Mutating a minibinder against a GYD domain-containing protein

The binder covered a largely hydrophobic face of the beta sheet of a GYD domain-containing protein from Chloroflexota, along with neighbouring loops and a helix near the C-terminus. All structures and binding outcomes here were computed, and none was measured.

Target sequence: MPVFVGLGKLTEQGLKNLEEMGPRHKRAVERAEGRGVKIVGSYALLGQYDFLVILEAPDAKTAVHVLTKEAAGGNVRYQTMEALSMSEFANLV

Starting binder: IVLGEGGVEKDGVKALWFIFQREDDPDTANIVLIVPFRGRILVLPFEIKISSPYLEKIRNEMIEASKKYKNPYELARALIKIDLKYEKLQ

Predicted starting complex, target first:
Amino acid sequence: MPVFVGLGKLTEQGLKNLEEMGPRHKRAVERAEGRGVKIVGSYALLGQYDFLVILEAPDAKTAVHVLTKEAAGGNVRYQTMEALSMSEFANLV
Amino acid sequence: IVLGEGGVEKDGVKALWFIFQREDDPDTANIVLIVPFRGRILVLPFEIKISSPYLEKIRNEMIEASKKYKNPYELARALIKIDLKYEKLQ
């Protein structure tokens, strides 16, 4: 199943509502798994991004939908990217 | 758990690396590059055992590359080279 990466940044609203992140994240994981998406991992980051999400999804539309639903609350913005396998990368060079 | 992260972003171009322990398989770490390549964003995952002696070497080489190269295109080339080197060794 294809792999996707989400890079997230907290909005100003998200910074003001940090105590709600745990319950919101748990519900988000349950919702994603109900759509056939597997959360490989989700991580808080210390650098210029706030969150890294790694997920397996049947297609890009599903991966984008899941992360867009999470962004709709106004607390986080995501950039969603599809990962390439090494064989796919080799075909580009 | 995040085991390492770094990189540079300049003028909208990013060369980033992340090393993290998989939540669904804690014996496995992923190294993920997010780098510019031929006008696109390339995402390259690489799996390695948490117990591998190469994991800390990879992390240290990526940290040192990030200190040496502040241009995202130069850093991207260095990160890809590290990834390919250790992919061949395991």
């Amino acid at each position: 199943m294809p792999v996707f990466v989400g890079l997230g940044k907290l909005t100003e609203q998200g910074l003001k509502n940090l105590e709600e992140m745990g319950p919101r994240h748990k519900r988000a994981v349950e919702r994603a798994e109900g759509r056939g998406v597997k959360i490989v991992g989700s991580y808080a980051l210390l650098g210029q991004y706030d969150f890294l999400v790694i997920l397996e999804a049947p297609d890009a539309k599903t991966a984008v939908h899941v992360l867009t639903k999470e962004a709709a609350g106004g607390n986080v913005r995501y950039q969603t990217m599809e990962a390439l396998s090494m064989s796919e990368f080799a075909n580009l060079v | 758990i995040v085991l390492g992260e770094g990189g540079v972003e300049k003028d909208g171009v990013k060369a980033l690396w992340f090393i993290f322990q998989r939540e669904d398989d804690p014996d496995t770490a992923n190294i993920v590059l997010i780098v510019p390549f031929r006008g696109r964003i390339l995402v390259l995952p690489f799996e390695i055992k948490i117990s591998s002696p190469y994991l800390e070497k990879i992390r240290n080489e990526m940290i040192e590359a990030s200190k040496k190269y502040k241009n995202p295109y130069e850093l991207a080339r260095a990160l890809i080279k590290i990834d390919l080197k250790y992919e061949k060794l395991q």

Each variant was made from the best design so far and compared with it, and only improvements were carried forward.

With Q21G, the modelled complex seemed more loosely bound. Binder Gln21, in strand 2, had made a backbone hydrogen bond to target Tyr43. Glycine can make that bond too, so its flexibility may have unsettled the strand, though no reliable pose emerged to check.

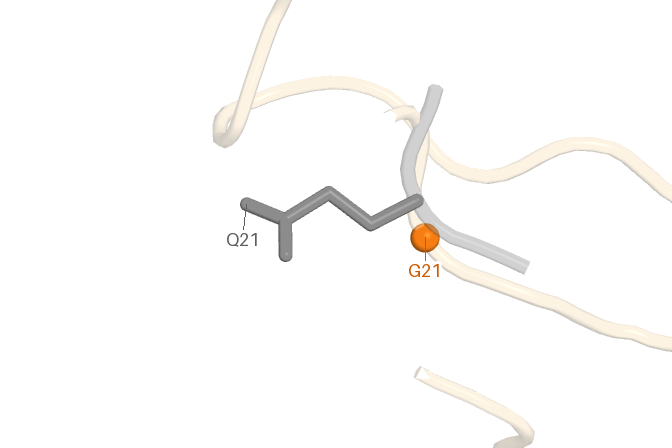
Q21G, with no target residue near enough to draw; close-ups show old side chains in gray, new ones in orange and target residues in blue. Dashes in these pictures mark polar contacts in a single prediction; the description keeps to bonds found in a majority of the models.

Think of R40L/L44A as a predicted downgrade to binding. In binder strand 4, Arg40 had grazed target Leu92, while Leu44 had rested against target Phe89. The variant could not be placed confidently. Alanine probably covered Phe89 less well, but neither mutation was tested alone.

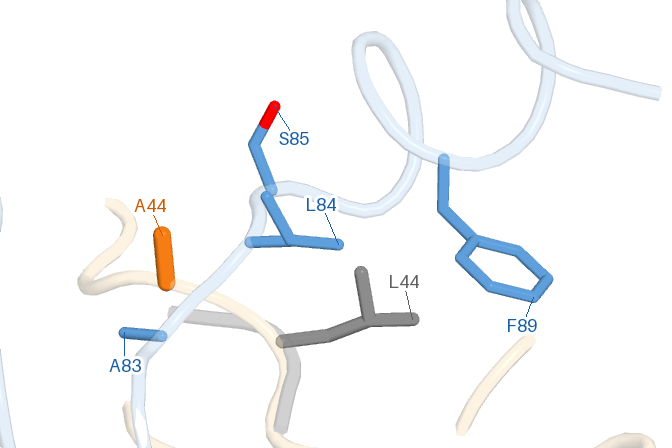
L44A beside target Ala83, Leu84, Ser85 and Phe89.

Given I1Q/R22E, the binder was expected to bind worse. Its Ile1 had brushed target Tyr43, and its loop residue Arg22 had sat near the likewise positive target Lys38. Reversing that charge might have eased repulsion, so the old contacts did not explain the loss, and the new pose was uncertain.

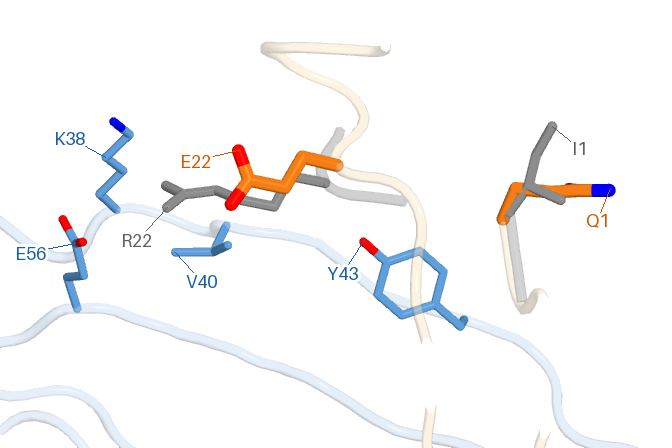
I1Q/R22E laid onto the earlier pose, with target Lys38, Val40, Tyr43 and Glu56.

With F20V, the predicted complex seemed far more tightly bound. Binder Phe20, in strand 2, had contacted target Tyr43, Leu52 and Ile54, whereas valine reached only Tyr43. Perhaps the ring had crowded the interface, and a small, strand-favoring side chain let the sheets settle together. This became the best design so far.

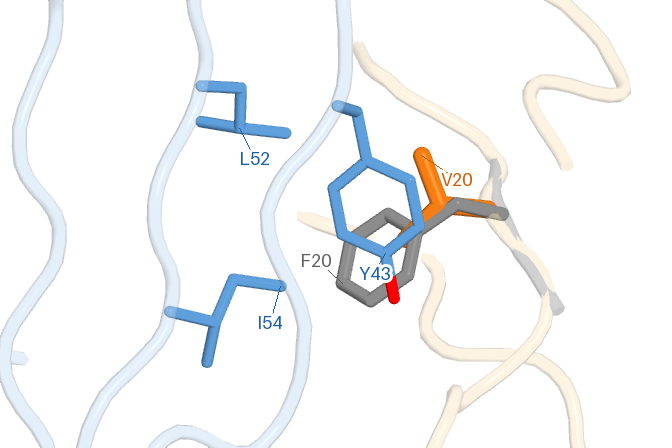
F20V with target Tyr43, Leu52 and Ile54.

F18D/I80V amounted to a large downgrade in predicted binding, with no dependable pose. Binder Phe18, in strand 2, had nestled among target Leu7, Leu45 and Leu52, and binder Ile80, in helix 2, had met target Phe89. Burying a charge among leucines was the likelier problem, though shortening Ile80 could have contributed.

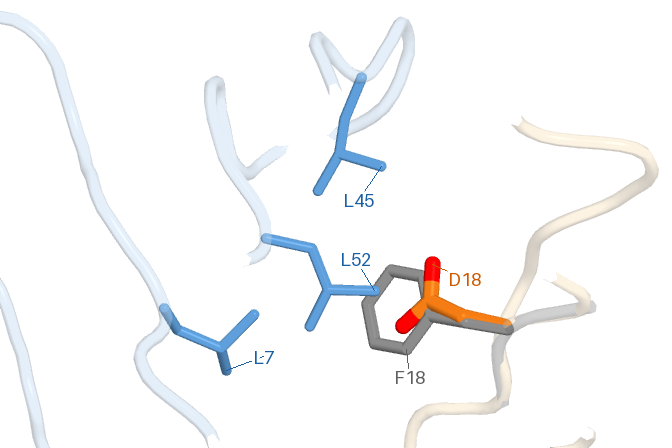
F18D laid onto the earlier pose, with target Leu7, Leu45 and Leu52.

Given F18I/V43F, the binder was predicted to bind far worse. Its Val43, in strand 4, had fitted against target Val5, Met81 and Ala83 while pairing its backbone with target Leu84. No convincing pose remained. A ring may have overfilled that site, while isoleucine may have underfilled the space left by Phe18.

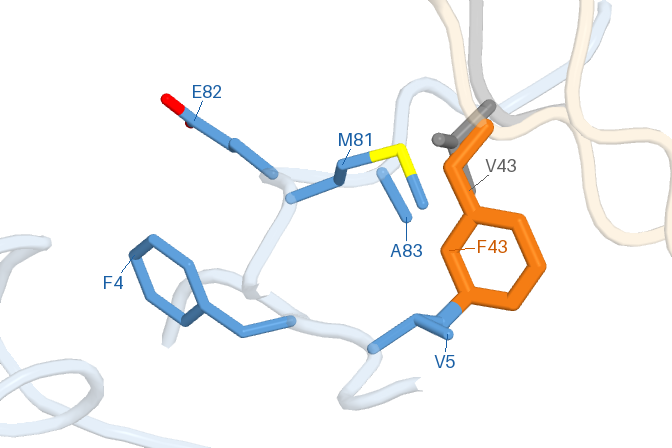
V43F near target Val5, Met81 and Ala83.

With E5V/D24W, the computed complex looked far looser. Binder Glu5, in strand 1, had hydrogen-bonded to the backbone of target Leu46 and Gly47, and valine made no lasting contact. Binder loop residue Asp24 had formed a salt bridge with target Lys38, whereas tryptophan only skimmed target Ile39 and Val40. Binder Glu23 also lost its packing against target Tyr43. Removing polar anchors at both sites plausibly explained the drop.

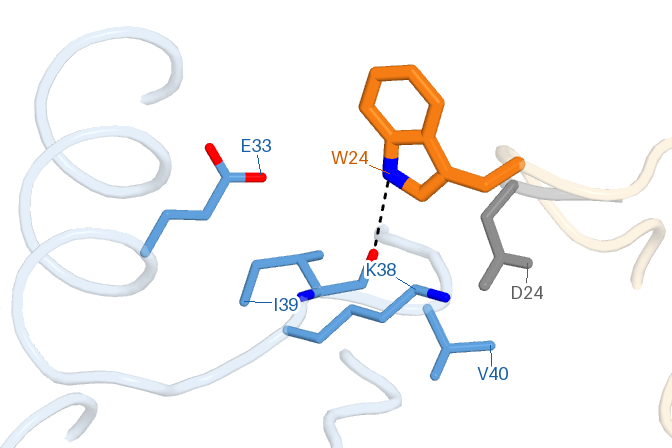
D24W with target Glu33, Lys38, Ile39 and Val40.

Think of K14E/D83L as an upgrade to modelled binding. Binder Lys14, in strand 2, had touched target Leu7 and hydrogen-bonded to target Gln79. Glutamate instead bonded to target Gln48 and Tyr49, while binder Glu9 gave up its bond to Tyr49. In binder helix 2, Leu83 lightly touched target Met86 where aspartate had made no steady contact, and binder Phe46 also reached Met86. Either mutation could have helped, and both were carried forward.

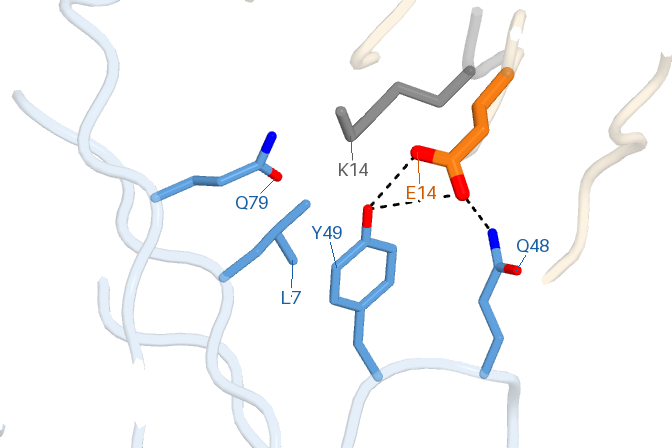
K14E with target Leu7, Gln48, Tyr49 and Gln79.

Given R38W/L44I, the binder was expected to hold the target less well. Its loop residue Arg38 had hydrogen-bonded to the backbone of target Leu92, while tryptophan found no stable partner. Binder Ile44 kept leucine's contacts with target Met86 and Phe89, but binder Phe46 left Met86, and binder Leu84 shifted from Phe89 to Met86. The lost bond or the repacking could have been responsible.

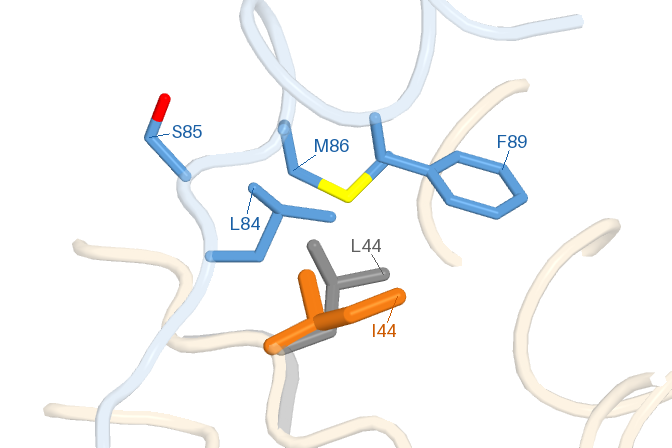
L44I with target Leu84, Ser85, Met86 and Phe89.

With R22A/N30Q, the modelled complex seemed about as tightly bound. Binder Ala22 removed the positive charge near target Lys38 but loosened contact with target Val40. In binder strand 3, Gln30 met Val40, where asparagine had met target Ile54. These effects may have cancelled, and the pair was not kept.

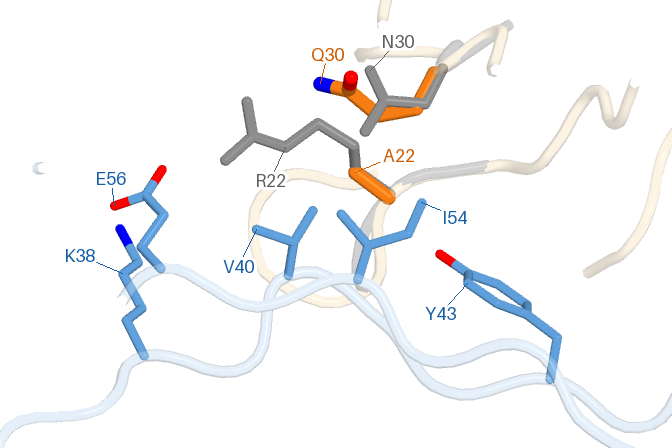
R22A/N30Q with target Lys38, Val40, Tyr43 and Ile54.

I1F/F37L came out as a predicted downgrade. Binder position 1 still only brushed target Tyr43, and Leu37, in a binder loop, retained contact with target Phe89. However, binder Arg38 lost its bond to target Leu92, and binder Phe46 and Glu87 left target Met86. Despite some new contacts nearby, leucine may have supported the target helix less well than a ring.

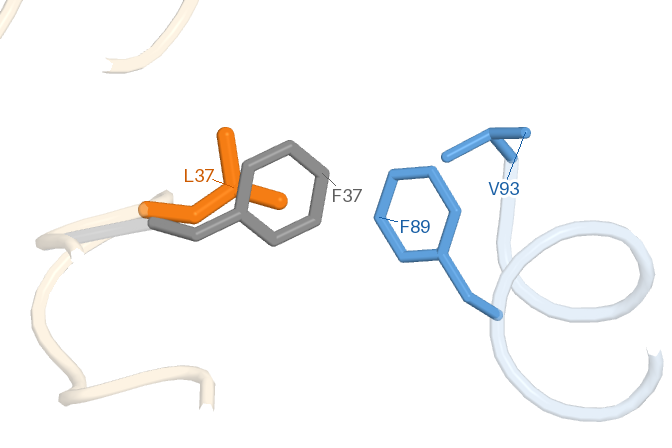
F37L with target Phe89 and Val93.

Given F18Y/R22W, the binder was predicted to bind far worse, and its placement became unreliable. Tyrosine would push a hydroxyl toward the target leucines around binder Phe18, where it would probably lack a partner. Tryptophan's bulk near target Val40 may also have hurt.

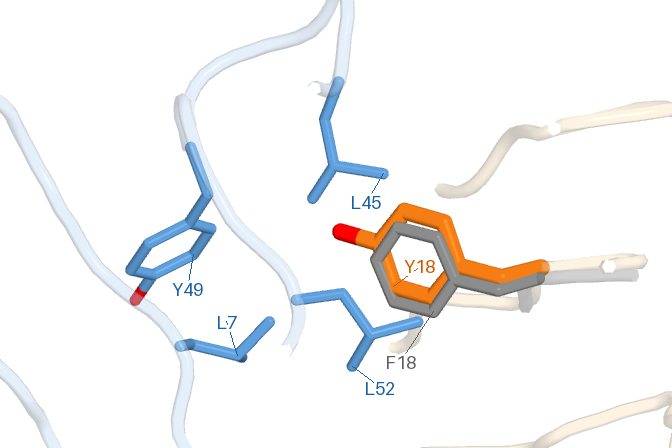
F18Y with target Leu7, Leu45, Tyr49 and Leu52.

With R22H/L84K, the computed complex seemed far more loosely bound. Binder His22 stayed against target Val40, but neighbouring Glu23 and Asp24 lost contacts, including Asp24's backbone bond to Val40. In binder helix 2, Leu84 had leaned on target Phe89, whereas lysine only grazed it and Met86. Both a disturbed loop and a charge beside a hydrophobic patch were plausible causes.

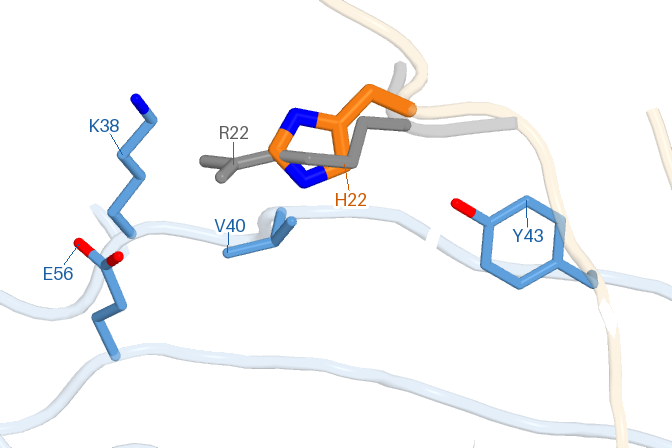
R22H with target Lys38, Val40, Tyr43 and Glu56.

Think of F37M as a downgrade to predicted binding. Binder Met37 still met target Phe89, but binder Phe46 lost target Met86, as in the variant containing F37L. This single mutation suggested that a rigid aromatic ring suited position 37 better than an aliphatic chain.

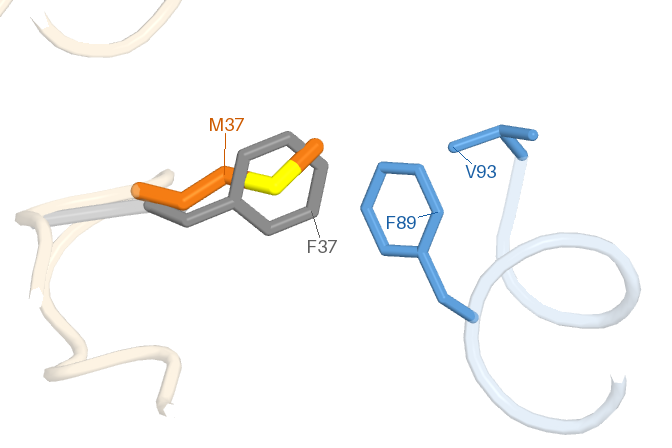
F37M with target Phe89 and Val93.

Given L44I alone, the binder was expected to bind worse. Isoleucine again contacted target Met86 and Phe89, while binder Leu84 gained Met86 and binder Phe46 lost it. Together with the earlier alanine variant, this hinted that leucine's particular shape mattered here.

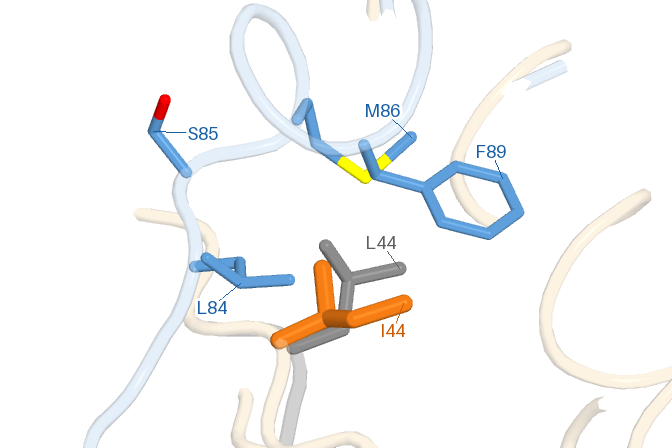
L44I beside target Leu84, Ser85, Met86 and Phe89.

With V43I, the modelled complex seemed far looser. Binder Ile43 kept the contacts with target Val5, Met81 and Ala83 and the backbone bond to target Leu84, so contacts did not explain the result. A site with no room beyond valine would fit both this and the V43F variant.

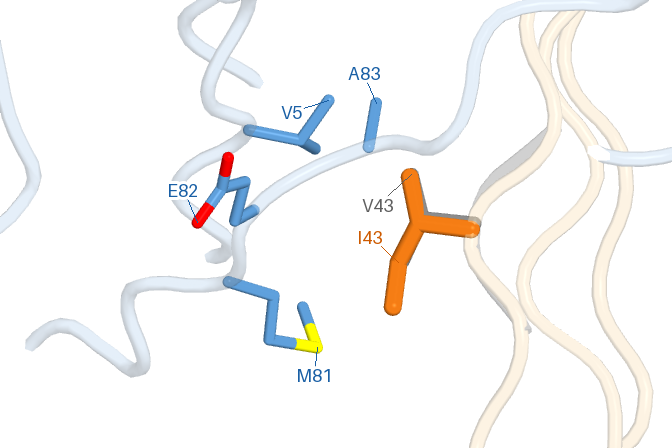
V43I with target Val5, Met81, Glu82 and Ala83.

I1M/P45I was an upgrade in predicted binding. Binder Met1, like isoleucine, only skimmed target Tyr43. In binder strand 4, Pro45 had touched target Ala83, and isoleucine added target Val3 plus backbone hydrogen bonds with target Leu84 and Met86. Proline lacks a backbone NH, so replacing it probably extended the strand pairing, although P45I was not tested alone. Elsewhere, the binder's gains included Val32 against target Val5, while its Arg38 lost the bond to target Leu92. Both mutations were kept.

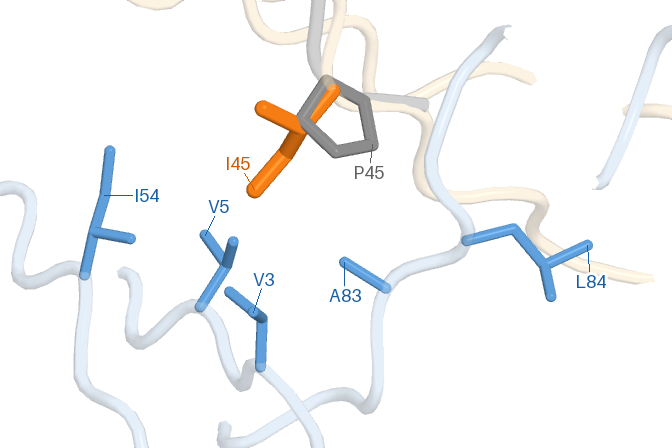
P45I with target Val3, Val5, Ala83 and Leu84.

The best design overall carried I1M/K14E/F20V/P45I/D83L. It had a confidently modelled interface and was predicted to bind far better than the start.

Final binder: MVLGEGGVEKDGVEALWFIVQREDDPDTANIVLIVPFRGRILVLIFEIKISSPYLEKIRNEMIEASKKYKNPYELARALIKILLKYEKLQ

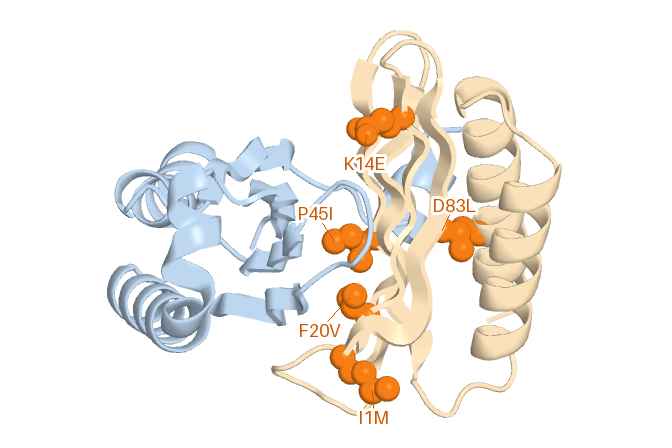
The final complex, with the target in pale blue, the binder in pale orange and side chains that differ from the start as orange spheres.

On the target's sheet, the predictions favored closely sized hydrophobic binder residues: Phe18 among the leucines, valine rather than phenylalanine at 20, and Val43 beside target Met81. They favored binder strand 4 pairing with target Leu84 and Met86, with isoleucine rather than proline at 45. Against target Met86 and Phe89, they favored a nonpolar cover including binder Phe37, Leu44, Ile80 and Leu84. At the rim, they favored acidic binder residues, with Glu5 and Glu14 bonding to the target loop from Leu46 to Tyr49, and Asp24 facing target Lys38.

Single mutations argued against glycine at binder position 21, methionine at 37, and isoleucine at 43 or 44. Paired mutations argued, less directly, against polar groups at 18, lysine at 84, and removing the rim's anchors. Even conservative swaps that kept their own contacts could weaken predicted binding, so shape appeared to matter as well as hydrophobicity.